Mutations in a nanobody designed against ElaA

The target is protein ElaA from Enterobacterales.

Target sequence: MDGDDLVGDNRHILGWHQDELVAYARILKSDNESDPVVIGRVIVSDAWRGAKLGQQLMAKTLESCGRHWPDKPLYLGAQAHLQPFYARFGFIPVTDVYDEDGIPHRGMAREVHQA

Starting nanobody, numbered sequentially rather than by an antibody scheme: QGQLVESGGGLVQPGGSLRLSCADAGSFFGALIVGWYRQAPGKERELVARIFLRSDIKYADFVKGRFTISRDNAKSTLYLQMNSLKPEDTAMYYCAKIIYPSPSERQDYWGQGTRVTVSA

A model of the two together, with the target as the first chain:
Amino acid sequence: MDGDDLVGDNRHILGWHQDELVAYARILKSDNESDPVVIGRVIVSDAWRGAKLGQQLMAKTLESCGRHWPDKPLYLGAQAHLQPFYARFGFIPVTDVYDEDGIPHRGMAREVHQA
Amino acid sequence: QGQLVESGGGLVQPGGSLRLSCADAGSFFGALIVGWYRQAPGKERELVARIFLRSDIKYADFVKGRFTISRDNAKSTLYLQMNSLKPEDTAMYYCAKIIYPSPSERQDYWGQGTRVTVSA
């Protein structure tokens, strides 16, 4: 049950329950040596929303980033109400709240050397 | 966001030391990346050292062990301590900060640079 490491130029993590796609994350790599890896489009279906599926998706995404870009820090745009969820994985807020398609978001970043 | 002003460059003998400073009229607080870059005549600008977030430091391979990046948030100042300088370190040194008001909106701020010349 899961997506694979590579689709095209970006990485996608897919979560399946039987034949239904229930979770999705996208990893965008930066070309600039000094820039972070951006994690985008973290989606968990409403029917399967819960800490366990979201945690599994994030754990898989972090594993993939660590395997492919071990020396790059991470950056994502989080829905503002999900900040506590990302905080459990070592992300901290680094922007003000901003609007993305009518939903409050906040940029969050994770250093490489998190224990 | 503020203006970045580098200082501390100059002429120095091989093996010498210099400490570069970068003052930010605004604030380094909230910048995702702050760092030092250099450009020698006829060459592309290249990373020297940068701090990501709070303490995630990266040095270019050519400068490890000789240079130390640090910052003082209370003074809004970024530093580069350069030891064991070599003639090939001769370049214009730039301070930069990178702000992301949102993930899709990158803003790069650069100083005017300070010249470092290493010659006998």

None of these binders has been made or tested; structures and binding effects alike are predictions.

Should F52H+L53V be made, recognition of the target is predicted to deteriorate sharply. In the binder's CDR2, F52 lies against target P36, P73 and A109, while L53 covers target I92, V94, A109 and E111. A more polar ring and a shorter aliphatic side chain plausibly fit this largely nonpolar surface less well, but the variant has no reliable modelled pose in which to check this.

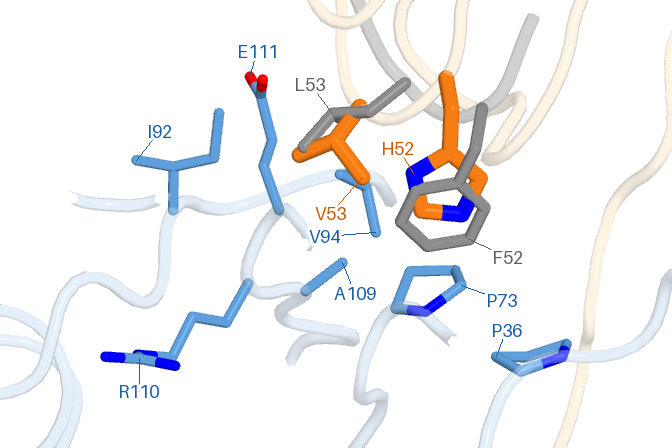
L53V and F52H, with old side chains in gray and new ones in orange, near target P36, P73, I92, V94 and A109 in blue. The close-ups each come from a single predicted structure, whose polar contacts are dashed; the description keeps to bonds found in a majority of the models.

If I33H+S55H+S102D were made, predicted binding would be severely compromised. Binder I33 only grazes the target loop from S34 to P36, S55 hydrogen-bonds to target E111 through backbone and side chain, and S102 rests on target Y98. The histidines may be too bulky, and aspartate brings negative charge toward an acidic region. With the variant's placement uncertain, both explanations remain conjecture.

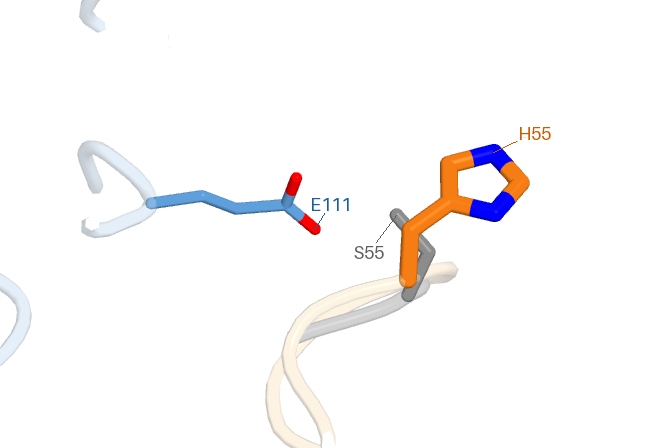
S55H beside target E111, with the variant laid onto the earlier design's pose.

The binder with D56L+Y100I+S102P is a far weaker predicted hit than the running best. Binder D56 hydrogen-bonds to target E111 and the backbone of V112, while in CDR3, Y100 and S102 lie against target Y75 and Y98 respectively. No dependable pose emerges. The mutations remove a hydrogen-bond acceptor, an aromatic ring and some backbone freedom, any of which could matter.

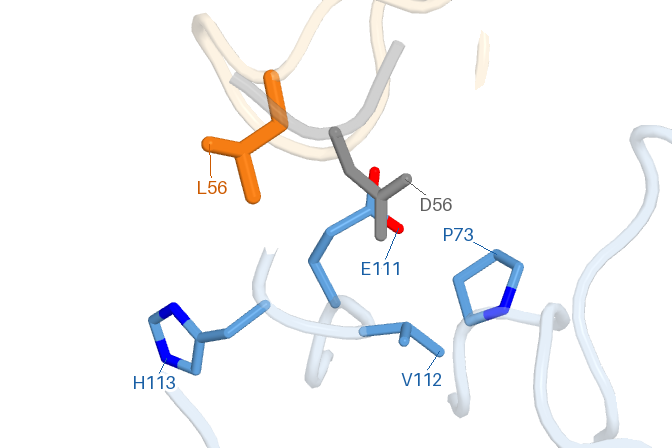
D56L near target P73, E111, V112 and H113.

The L53F+D56Y+S102R variant is computed to bind less strongly than the running best. All three side chains grow, at sites that already touch the target around I92, E111 and Y98 respectively. Crowding is a reasonable inference, although the modelled complex is too uncertain to show the new contacts.

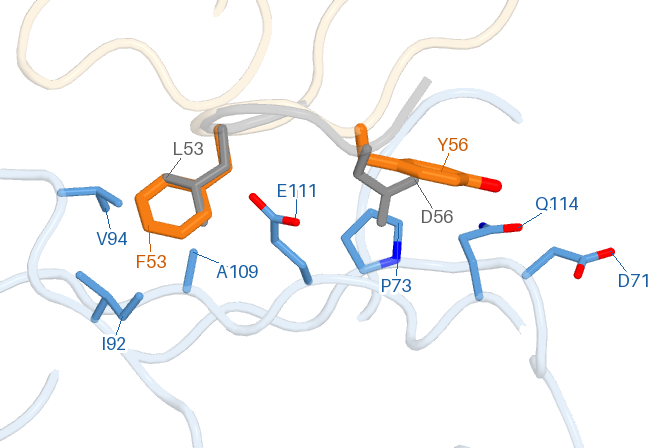
L53F and D56Y near target P73, I92, V94, A109 and E111.

Should L32M+F52I+D56Y+R106Y be made, recognition is expected to deteriorate greatly. Binder L32, in CDR1, contacts target Y75 and V94, and R106, in CDR3, forms a salt bridge with target D35. Tyrosine cannot supply that charge, and the binder also gives up the F52 ring and the D56 carboxylate. The variant cannot be placed reliably, nor the loss assigned to one mutation.

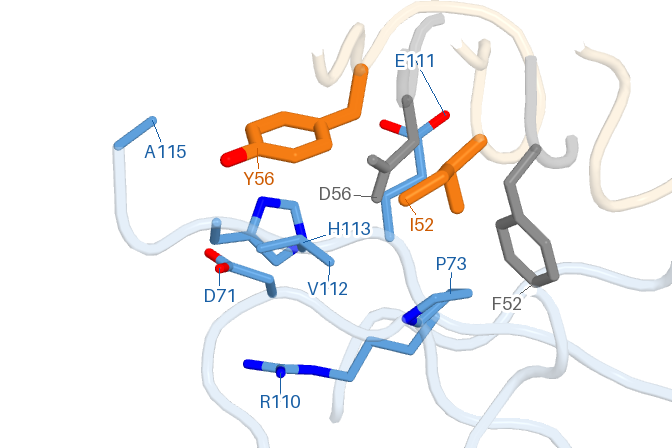
D56Y and F52I near target P73, E111, V112 and H113.

If R54I+K58H+R106H were made, modelled binding would be badly compromised. Binder R54 touches target I92 and bonds through its backbone to E111, while K58 and R106 pair with target E33 and D35. Histidine is mostly uncharged at neutral pH, so the binder probably loses attraction to this acidic loop. Its new contacts are unresolved.

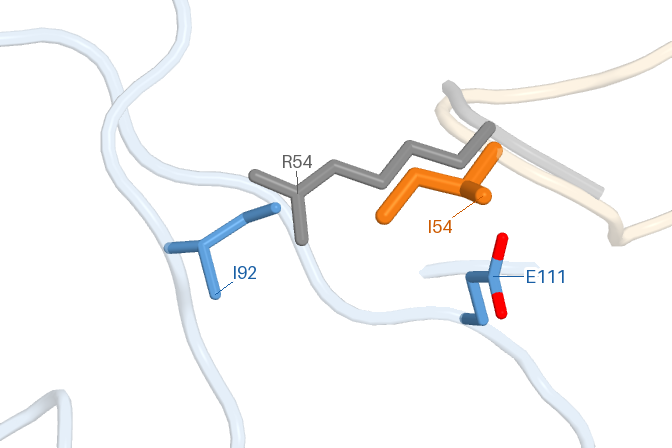
R54I beside target I92 and E111.

The binder with F52A+K58N is predicted to be a much weaker hit than the running best, which is still the starting design. Alanine removes the ring that lies against target P36, P73 and A109, and asparagine removes the charge paired with target E33. Either loss could explain why no convincing pose is found.

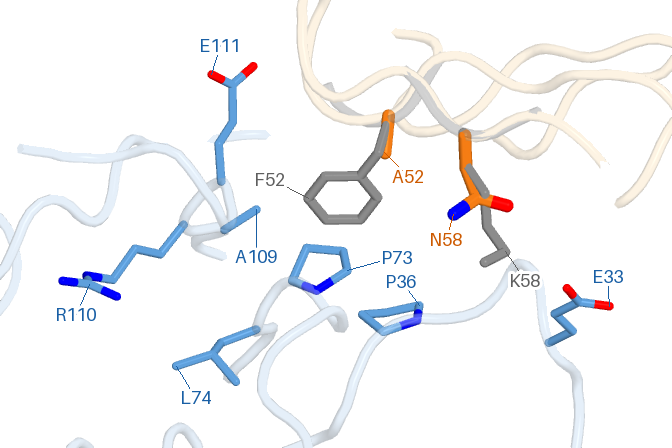
F52A and K58N near target E33, P36, P73 and A109, with the variant superimposed on the earlier design's pose.

Assessed for binding, the V34I+P101R+Q107K variant is predicted to hold the target more strongly than the running best. Binder positions 34, in CDR1, and 107, in CDR3, make no lasting target contact before or after. P101 brushes target T95 and Y98, and R101 likewise only brushes Y75 and Y98, while binder P103 loses its packing against Y98. These contacts do not explain the gain, though added positive charge may suit the acidic surface nearby. All three mutations are carried forward.

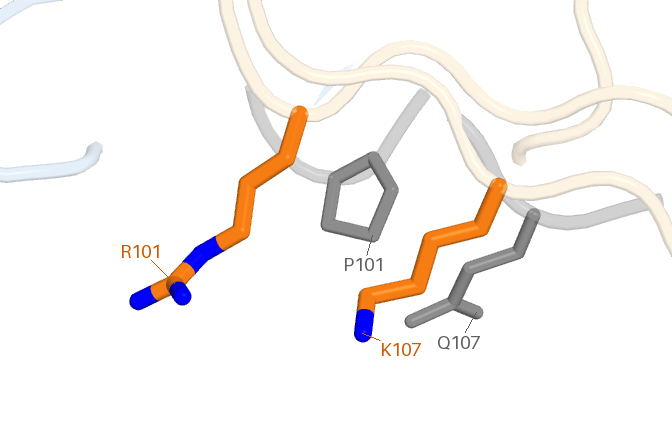
P101R and Q107K, with no target residue close enough to be drawn.

Should I33L+L53W+R54K+S102K be made in this new running best, predicted recognition will deteriorate steeply. Tryptophan adds considerable bulk near target I92 and A109, and lysine replaces a small serine against target Y98. The other mutations are milder: binder I33 scarcely meets the target, and R54 bonds to target E111 through its backbone. As in the earlier variant that enlarges binder positions 53 and 102, crowding is plausible, but there is no trustworthy pose to confirm it.

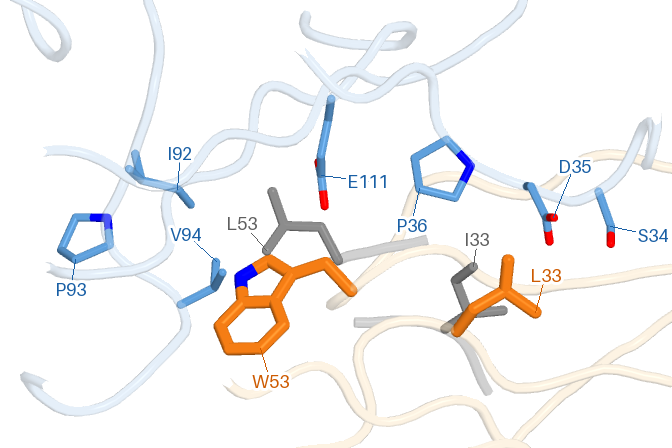
L53W and I33L near target S34, D35, P36, I92, V94 and E111.

If P103S+S104Y were made, predicted binding would be improved. In CDR3, P103 lies against target Y75 and G77, whereas serine hydrogen-bonds to target Y98 and E100, with a backbone bond to Y98 as well. Binder position 104, previously without a stable contact, now sets a tyrosine against target L28 and V38, and binder S102 gains a backbone hydrogen bond to target Y75. Replacing proline supplies a backbone NH and a hydroxyl, which may suit these polar partners, though either mutation could account for the gain. Both join the running best.

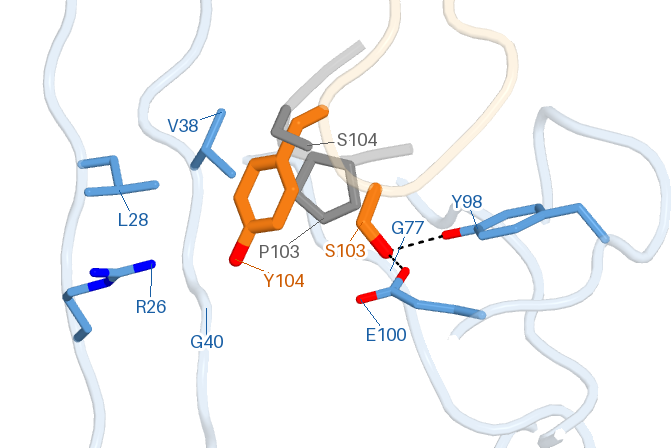
P103S and S104Y near target L28, V38, G77, Y98 and E100.

The binder with Y100W+S102N+S103P+Y104S is a weaker computed hit than the running best. Tryptophan keeps the contacts with target P36 and Y75 and adds V38, and binder R101 gains a backbone bond to Y75. However, N102 only skims target Y75 and Y98, P103 trades hydrogen bonds to Y98 and E100 for contact with V38, and S104 lets go of L28 and V38. The gains apparently do not repay these losses along CDR3.

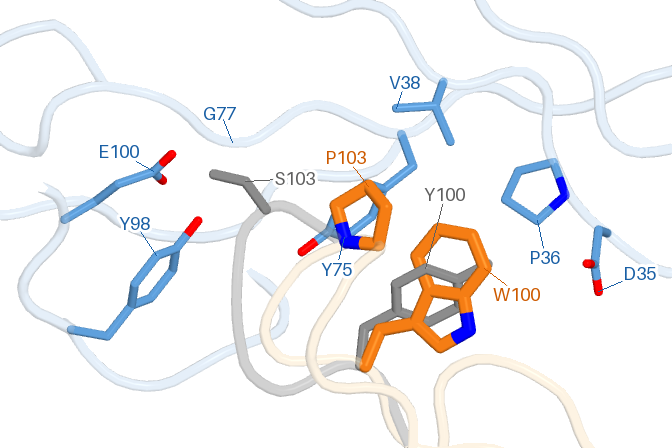
Y100W and S103P near target P36, V38, Y75, Y98 and E100.

The L53G+S103P+E105N variant is modelled as binding less strongly than the running best. Glycine gives up leucine's packing against target I92, A109 and E111, and binder position 105 stays out of steady contact. Proline again forfeits the bonds to target Y98 and E100, and binder S102 loses its hold on Y75 and Y98. In CDR2, R54 and D56 gain hydrogen bonds to the target backbone at P93 and H113 respectively, although D56 loses its backbone bond to E111. The cost could lie in either loop.

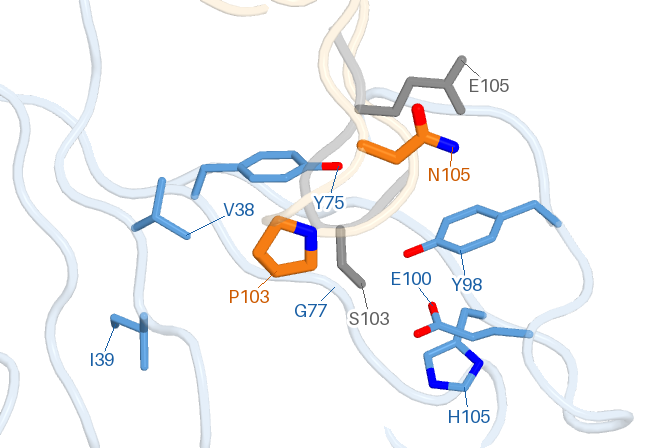
S103P and E105N near target V38, Y75, G77, Y98 and E100.

Should F29D+L53G+Y104S+E105N be made, recognition is predicted to improve. The mutated residues offer little explanation: position 29, in CDR1, has no persistent contact either way, G53 and S104 surrender their predecessors' packing, and N105 merely grazes target Y98. Elsewhere, binder F52 gains contact with target Y75, R54 bonds to the backbone of target P93, and S55 pairs backbone to backbone with target A115. Binder L47 loses contact with target S34, and D56 loses its backbone bond to E111 and its packing against V112.

Glycine may let CDR2 settle differently, but L53G and E105N also occur in the preceding, weaker variant. Keeping binder S103 may make the difference, though F29D and Y104S cannot be excluded. All four mutations are carried forward.

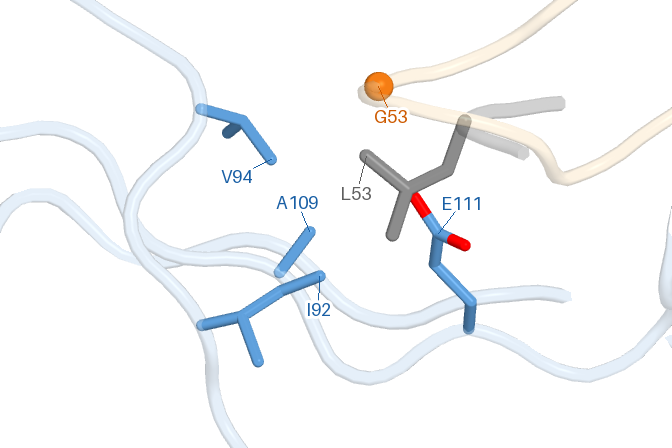
L53G near target I92, V94, A109 and E111.

If Y100F+R106F were made, binding would be expected to suffer heavily. Binder Y100 lies against target Y75, while R106 by now only brushes target D35. The variant keeps a ring at 100 but loses a hydroxyl and a positive charge, and its position on the target becomes uncertain. Longer-range attraction to the acidic loop may matter, but the old contacts alone do not explain so large a fall.

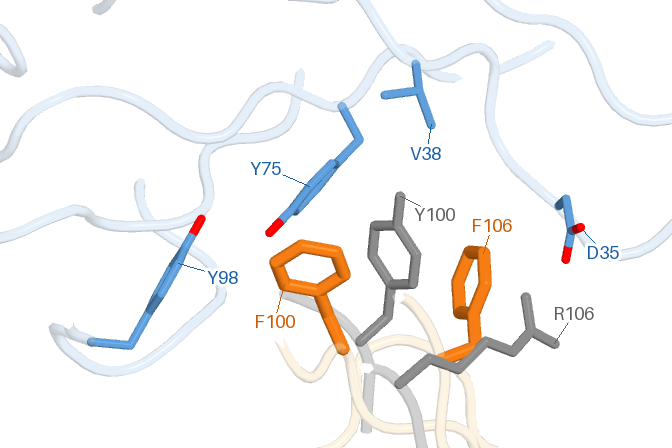
Y100F and R106F near target D35, V38, Y75 and Y98, with the variant laid onto the earlier design's pose.

The binder with I33L+R101K is a far weaker predicted hit than the running best. At this stage binder R101 makes backbone hydrogen bonds to target Y75 and Y98, lies along T95 and Y98, and forms a salt bridge with D96. Lysine retains only a glancing contact with Y98, suggesting that arginine's reach and flat guanidinium group matter beyond their charge. I33L may share the blame: leucine presses against target S34, binder R50 loses its packing there, and binder L47 shifts from target E33 to S34. Binder F52 also loses contact with target Y75.

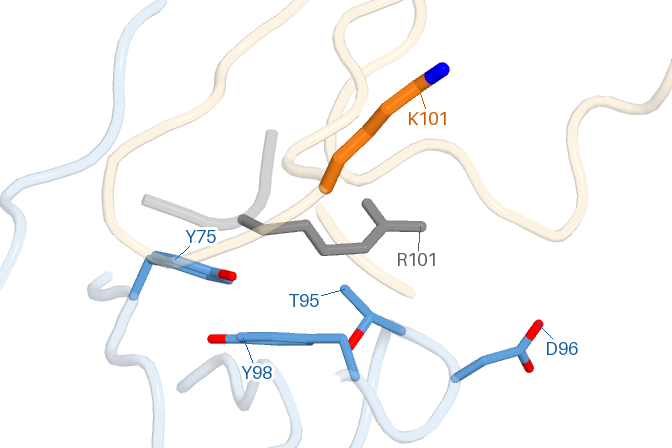
R101K near target Y75, T95, D96 and Y98.

The F52V+Y100V variant is computed to bind much less strongly than the running best. Both binder rings touch target Y75, and F52 also spans target P36, P73 and A109. Short, branched valines probably cannot cover the same surface, and no well-defined pose results.

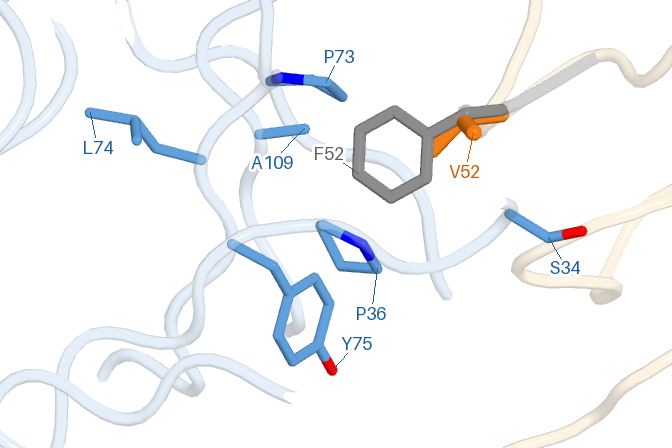
F52V near target P36, P73, Y75 and A109, with the variant superimposed on the earlier design's pose.

The best design overall carries F29D+V34I+L53G+P101R+P103S+E105N+Q107K, with position 104 back at its original serine. It is predicted to bind far better than the starting design, and its interface is modelled with moderate confidence.

Final sequence: QGQLVESGGGLVQPGGSLRLSCADAGSFDGALIIGWYRQAPGKERELVARIFGRSDIKYADFVKGRFTISRDNAKSTLYLQMNSLKPEDTAMYYCAKIIYRSSSNRKDYWGQGTRVTVSA

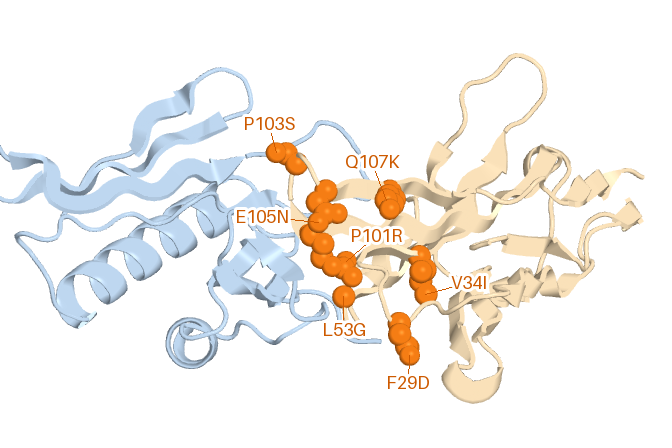
The final complex, with the target in pale blue, the binder in pale orange and side chains that differ from the start as orange spheres.

Because every variant combines mutations, the preferences of single positions are inferred. The predictions favor aromatic side chains at binder positions 52 and 100, with leucine at 32, to cover target Y75 and its nonpolar neighbors. They favor S55 and D56 as small polar partners for the target's tail from E111 to A115, with binder R54 reaching target P93. The acidic target loop from E33 to D35 is met by binder Y37, L47, R50 and K58, with R106 nearby, and retaining positive charge there appears useful.

In CDR3, the predictions favor arginine at 101, against target D96 and Y98, and serines at 102 and 103, although in the final model it is S102 that bonds to target E100. Large side chains at binder positions 53 and 104 appear dispensable. The changes to avoid, on this evidence, are replacing F52, Y100 or R101, removing the charge at 58 or 106, adding bulk at 53, 55, 56 or 102, and returning proline to 103.